# Questions on a minibinder for an InsJ-like helix-turn-helix protein

The target is the insertion element IS150 protein InsJ-like helix-turn-helix domain-containing protein of Pseudoalteromonas phenolica, or possibly one domain of it.

Target sequence: MQDLTLFVLEKQKQINIQPISFYKDKYHDDDKLAMANAYLDGRYTMAEIAAEFGVHYSTVSRAVAKCKT

Starting minibinder, 94 residues: SLEPYLAIYYMGYDIFRDIVKKKGFSEKTKKRILKEAEKFAVDLGEYVTKDEKLYESFESISPDELLKEIKKVSKENPKVMKKLEKILKIIKNN

Predicted complex (target, then binder):
Amino acid sequence: MQDLTLFVLEKQKQINIQPISFYKDKYHDDDKLAMANAYLDGRYTMAEIAAEFGVHYSTVSRAVAKCKT
Amino acid sequence: SLEPYLAIYYMGYDIFRDIVKKKGFSEKTKKRILKEAEKFAVDLGEYVTKDEKLYESFESISPDELLKEIKKVSKENPKVMKKLEKILKIIKNN
């Protein structure tokens, strides 16, 4: 039972399910890049990202737009 | 510049991605809504970025007011309104 639980948790990490804090750590000196990658990896809405980063919704949208140009 | 267009595009698209994430639609219905949301977001981006006052309104809007502002703006443009109405009808009927 413990081995199955650990296996499931490890598979979740491998399936690219990263908490938003992962992006904050990875791009710790560029919040705009962190927000854009959190969105573009497909797991989070802009509203969720805005809440985590403490920014306005339009700030997330502009960060994503800038990354795509 | 594509950056203002893409900013509005993602605002118009993501509001529907957020709705389908929160509601228990079938996978078929989710795909249908998001496909139409892409078409809508193109037209919204094109319209809003042609008017600096509209663009500034979108930059300052709160997420809670975004759908209301989208509906208001869409009434000004029949092409945008037609696409919005199609999405809302799918949502209402599922």

The target's site combines helical residues (Y39, M46, A47, E48, Y57, S58, S61, R62, V64, A65, K66, K68) with loop residues (G42 to T45, H56, T69). The binder meets it with helix 1 and the stretch from helix 3 into helix 4.

All structures here, and all verdicts on whether binding strengthens, weakens or holds, are computed rather than measured. Each variant is made from and compared with the working design, the best one so far. Substitutions are always in the binder.

## Helices 1 and 3

Q: What does A7->D do in helix 1?

A: It is predicted to bind worse. The alanine lies against target R62, with a backbone hydrogen bond to target S61. The variant cannot be placed reliably, so it is only an inference that aspartate is too large or polar here, despite the positive charge nearby.

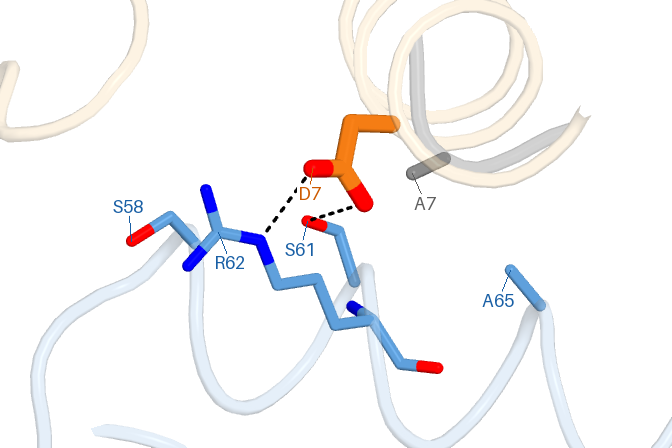
A7->D, with the old side chain gray, the new one orange, and target S58, S61, R62 and A65 blue. Throughout, dashed lines are the polar contacts of just the one model drawn; the description keeps to bonds found in a majority of the models.

Q: How does E59->M + S60->Q fare in helix 3?

A: It comes out far ahead in the prediction and becomes the working design. M59 keeps the backbone hydrogen bond to target S58 and adds packing against target S58 and R62, while Q60 turns a glancing contact with target H56 into a backbone hydrogen bond. Methionine may suit the arginine's hydrocarbon stem, but neither substitution can take sole credit.

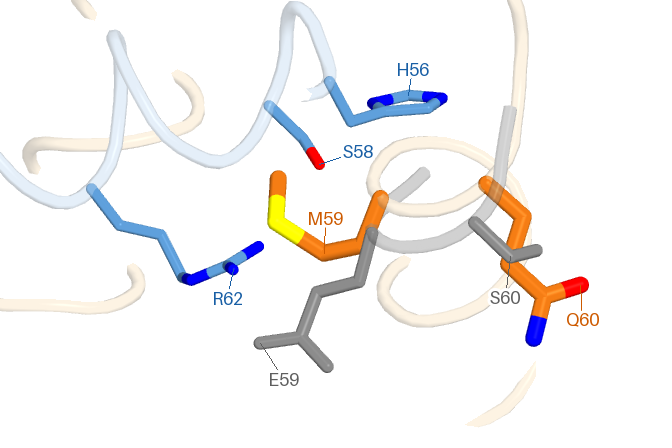
E59->M + S60->Q beside target H56, S58 and R62.

Q: What follows from A7->W + D14->L?

A: Predicted affinity falls sharply, and no reliable complex emerges. Tryptophan may crowd target S61 and R62, where alanine fits, and leucine cannot reproduce the hydrogen bond from binder D14 to target Y39. Either or both could be responsible.

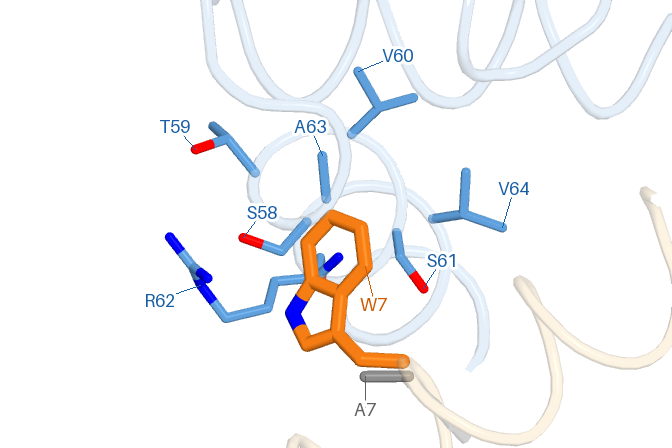
A7->W laid onto the earlier design's pose, with target S58 to V64.

## Helix 4, its preceding loop and helix 1

Q: What about P63->F in helix 4?

A: It outperforms the working design in silico and is carried forward. Proline touches target Y57, whereas phenylalanine reaches target A47 as well, plausibly burying more nonpolar surface. In helix 1, binder D14 and R17 also settle against target T45.

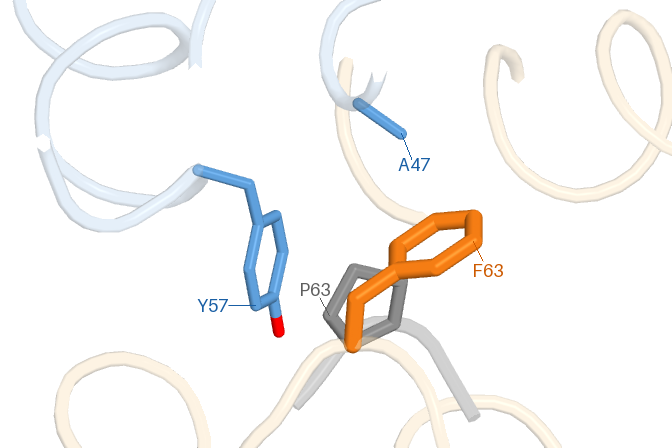
P63->F with target A47 and Y57.

Q: How does helix 1 respond to Y10->D + D14->M?

A: The pair is predicted to be very harmful, leaving the binding geometry uncertain. Binder Y10 rests against target Y39, M46, V64 and K68, a largely nonpolar patch that probably suits a ring better than a short acid. Methionine, meanwhile, cannot match D14's hydrogen bonds to target Y39 and the M46 backbone.

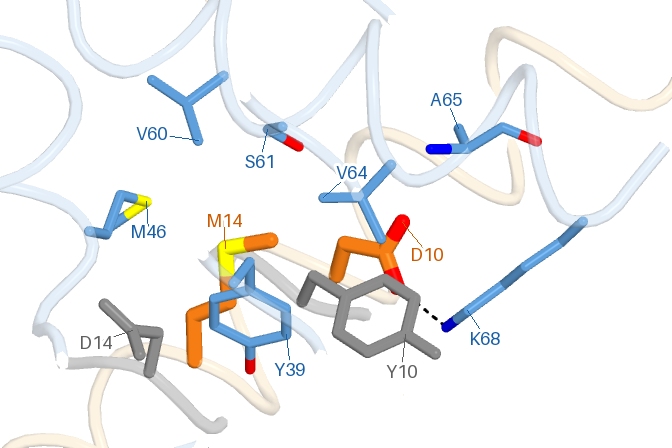
Y10->D + D14->M among target residues including Y39, M46, V64 and K68.

Q: Where does M59->E + I61->L rank?

A: It comes out far behind in the prediction. Glutamate only grazes target S58 and R62, giving up the backbone hydrogen bond and packing seen with methionine, and binder F63 loses target A47. In the loop, position 61 shifts its backbone bonding from target H56 to Y57 and S58. This fits a preference for M59, although the loop substitution may also contribute.

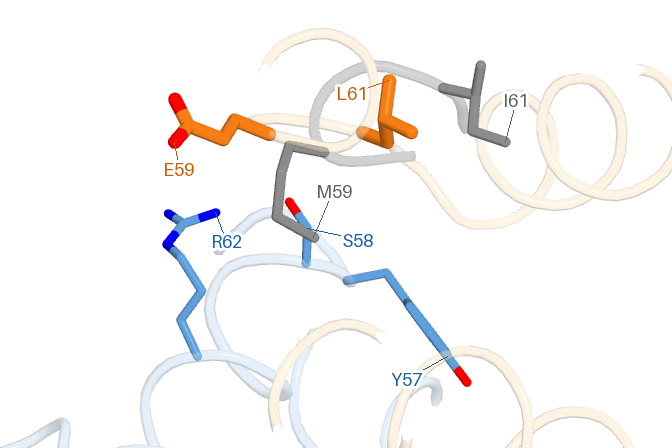
M59->E + I61->L near target Y57, S58 and R62.

Q: What does M11->I do in helix 1?

A: Predicted affinity rises, and I11 joins the working design. Both side chains contact target Y57 and S61, but isoleucine trades target S58 for the nonpolar M46. Binder M59 and I61 also gain backbone hydrogen bonds to target H56 and Y57 respectively, suggesting that the branched side chain helps the neighbouring segment seat itself.

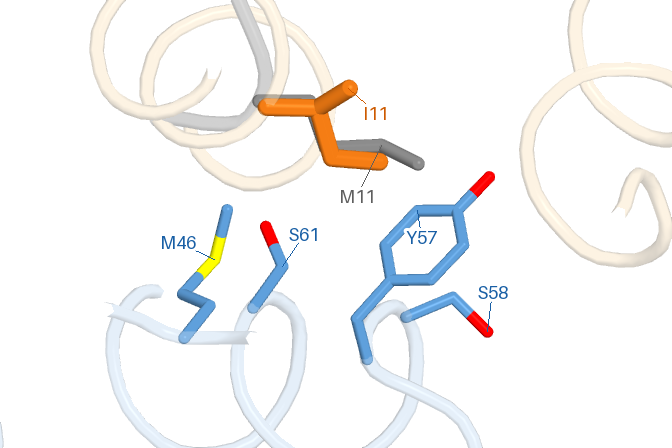
M11->I with target M46, Y57, S58 and S61.

Q: And S62->E, in the loop?

A: Predicted affinity holds about level, so S62 stays. Either residue merely brushes target H56 and Y57, apparently leaving the new charge little to act on.

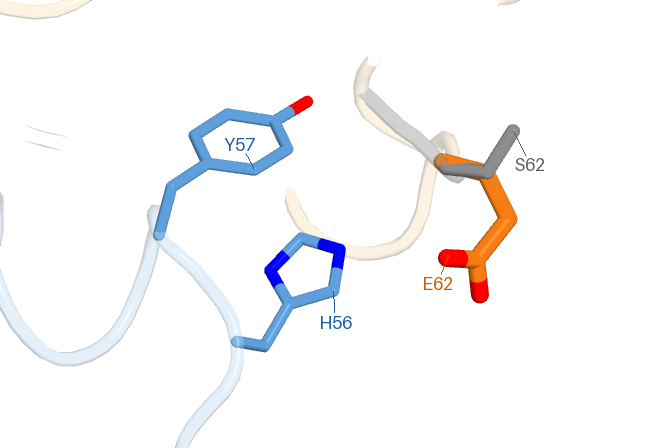
S62->E beside target H56 and Y57.

## Along helix 1 and across to helix 4

Q: What comes of L6->F?

A: It is predicted to be harmless but brings no clear gain, and is not kept. Leucine touches target A65, and the ring extends this to target K68 and T69. Extra contact at the edge of a site need not improve a design.

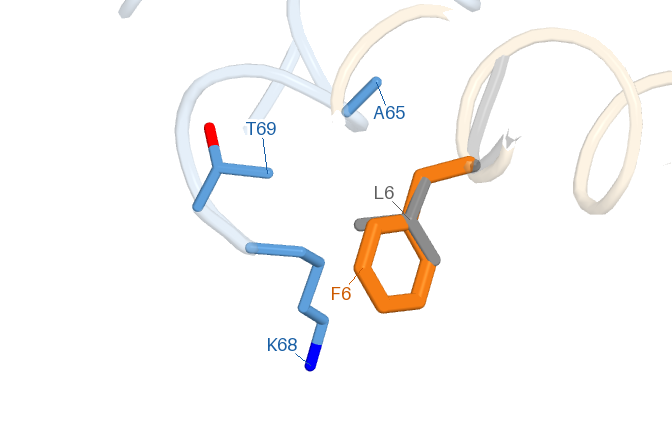
L6->F with target A65, K68 and T69.

Q: How does the charge reversal D14->R fare?

A: It underperforms heavily in silico, with no dependable placement on the target. The aspartate nestles among target Y39, T45 and M46, hydrogen bonding to Y39 and the M46 backbone. Arginine, a long hydrogen bond donor, is probably a poor match for a spot that suits a compact acceptor.

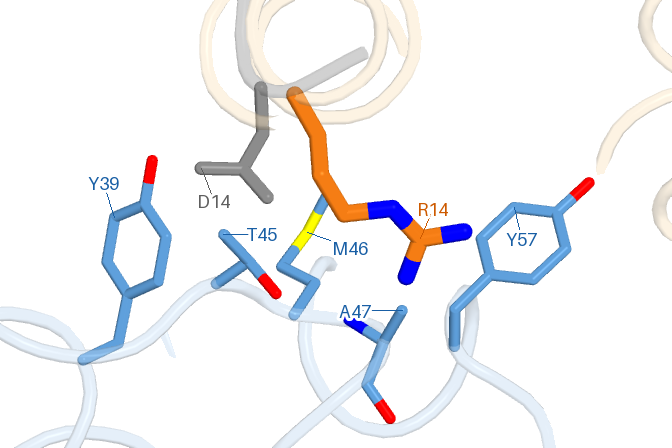
D14->R laid onto the earlier design's pose, with target Y39, T45, M46, A47 and Y57.

Q: One turn along the helix, what does D18->T do?

A: The prediction is about even, and D18 remains. Threonine makes lighter contact with target T45 than aspartate does, and binder R17 slips off that residue too, so this packing seems to matter little.

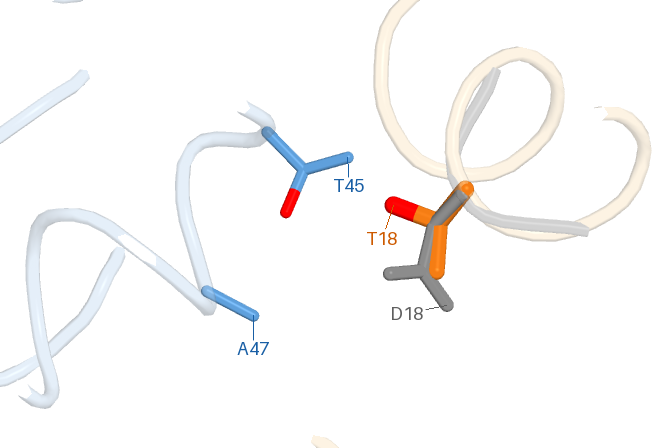
D18->T near target T45 and A47.

Q: What happens with D14->A?

A: The variant is predicted to bind far worse. Alanine makes no lasting target contact, so the hydrogen bonds to target Y39 and M46 vanish. Binder R17 and K21 also lose their bonds to the backbone of target G42 and R43. Since alanine is unlikely to crowd anything, the aspartate's own interactions appear to anchor this region.

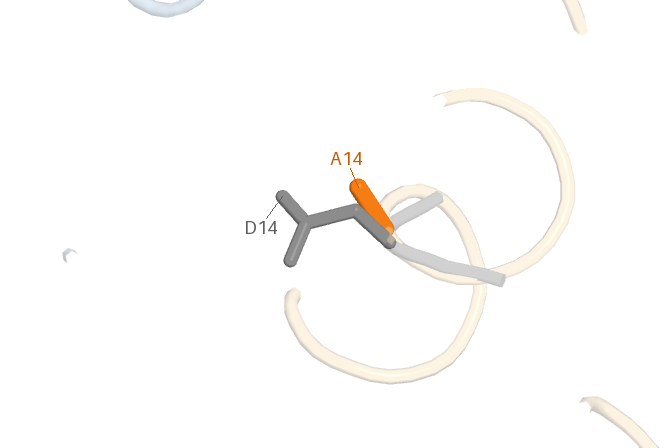
D14->A, with the old binder laid onto the new pose and no target residue near enough to draw.

Q: How does I11->L + L66->Y compare?

A: Predicted affinity drops steeply. Leucine at 11 retains target Y57 and S61 but misses M46, while position 66 in helix 4 contacts target Y57 either way. Binder F58 and M59 lose backbone hydrogen bonds to target Y57 and H56. Side-chain shape seems important here, though the two substitutions cannot be separated.

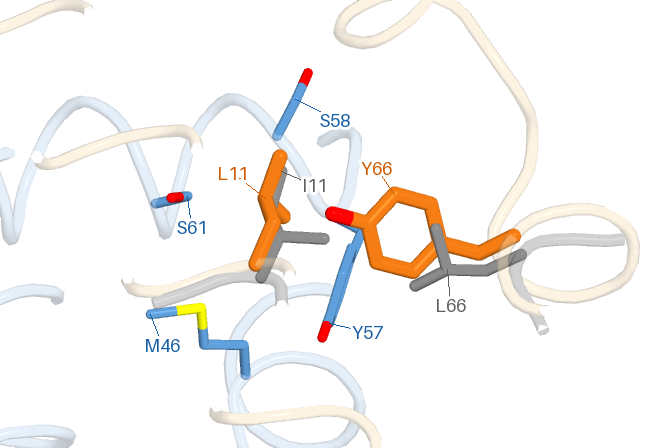
I11->L + L66->Y with target M46, Y57, S58 and S61.

Q: What is the effect of L6->M + R17->M?

A: In silico, it underperforms by a wide margin. Position 6 loosens its contact with target A65. Binder R17 leans on target T45 and hydrogen bonds to the backbone of target G42 and Y44, whereas M17 finds no stable partner. Losing arginine's donors is a plausible cause, but it is not tested alone.

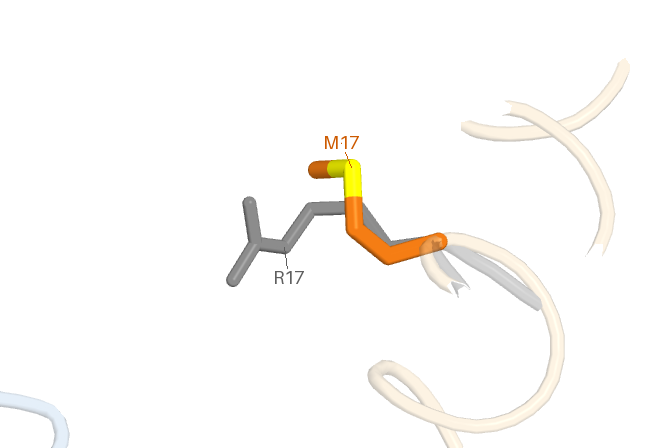
R17->M, with the old binder laid onto the new pose and no target residue within drawing range.

Q: What about D18->S?

A: It is predicted to bind about as well, and the working design is unchanged. Like threonine, serine only skims target T45, again suggesting that aspartate's closer contact is dispensable.

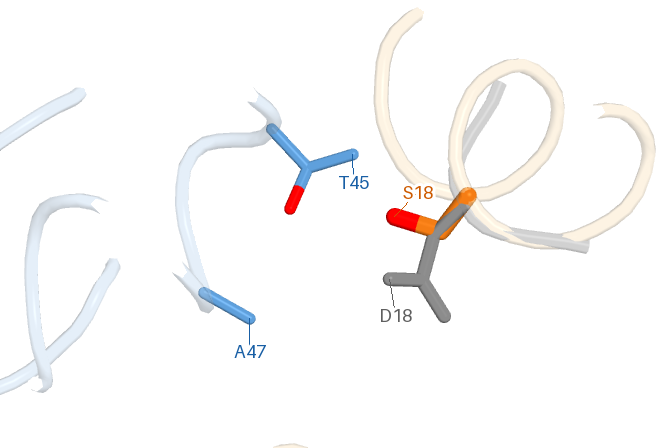
D18->S beside target T45 and A47.

## The rim and the surface around target Y57

Q: What does L2->N do at the start of helix 1?

A: Predicted affinity hardly moves, and L2 is retained. Both residues scarcely reach target T69, so polarity here probably has little bearing on the interface.

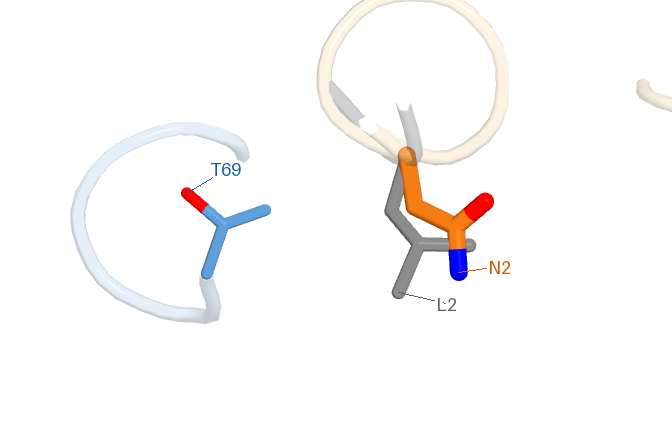
L2->N near target T69.

Q: How does Q60->K fare in helix 3?

A: It roughly ties in silico and is not adopted. In the current working design Q60 has only a faint contact with target H56, as does its replacement. Binder F58 loses its backbone hydrogen bond to target Y57 at no evident cost.

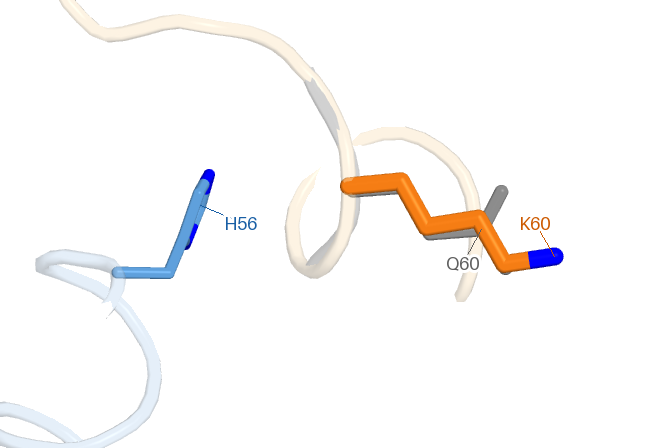
Q60->K beside target H56.

Q: What follows from I11->T + L66->M?

A: The pair comes out behind in the prediction. Both positions still touch target Y57, but threonine loses target M46 and S61, and binder A7, M59 and I61 give up some backbone hydrogen bonding. A smaller, more polar residue may fill position 11 poorly, though M66 could share the responsibility.

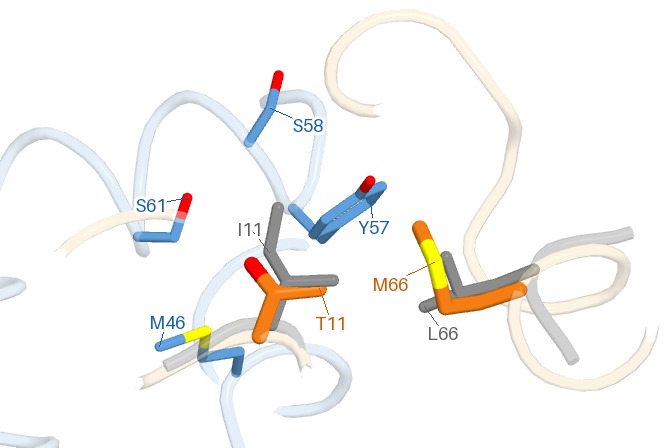
I11->T + L66->M with target M46, Y57, S58 and S61.

## The whole interface

The best design in the series carries M11->I + E59->M + S60->Q + P63->F. It is predicted to bind far better than the start, and its interface is modelled with confidence.

Final sequence: SLEPYLAIYYIGYDIFRDIVKKKGFSEKTKKRILKEAEKFAVDLGEYVTKDEKLYESFMQISFDELLKEIKKVSKENPKVMKKLEKILKIIKNN

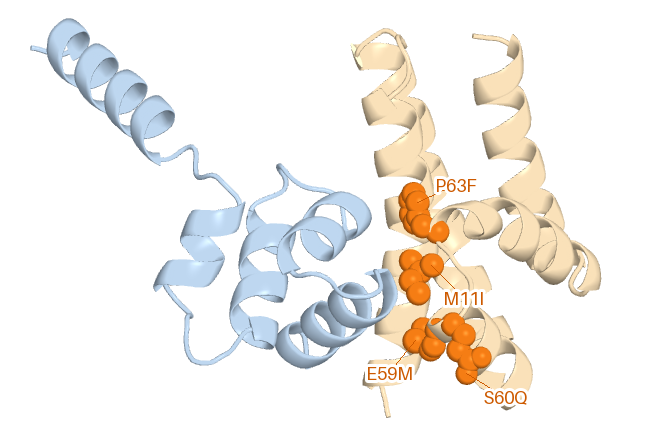
The final complex, with the target pale blue, the binder pale orange and side chains that differ from the start as orange spheres.

The predictions favor polar side chains facing the target's Y39 to E48 stretch. The clearest case is binder D14, a short hydrogen bond acceptor. Beside it, binder R17 and K21 donate hydrogen bonds to the target's loop backbone, and K21, which is never varied, forms a salt bridge with target E48.

Around target M46, A47 and Y57, they favor well-fitted nonpolar side chains: isoleucine at binder position 11 and phenylalanine at 63. Binder position 7 appears best kept small. Support for binder Y10, R17, M59, I61 and L66 comes only from paired substitutions and is less certain.

By these predictions, the things to avoid are replacing binder D14, putting charge or bulk at position 7, and loosening the fit against target M46 or R62. Binder positions 2, 6, 18, 60 and 62 tolerate the single substitutions tried, with no clear gain.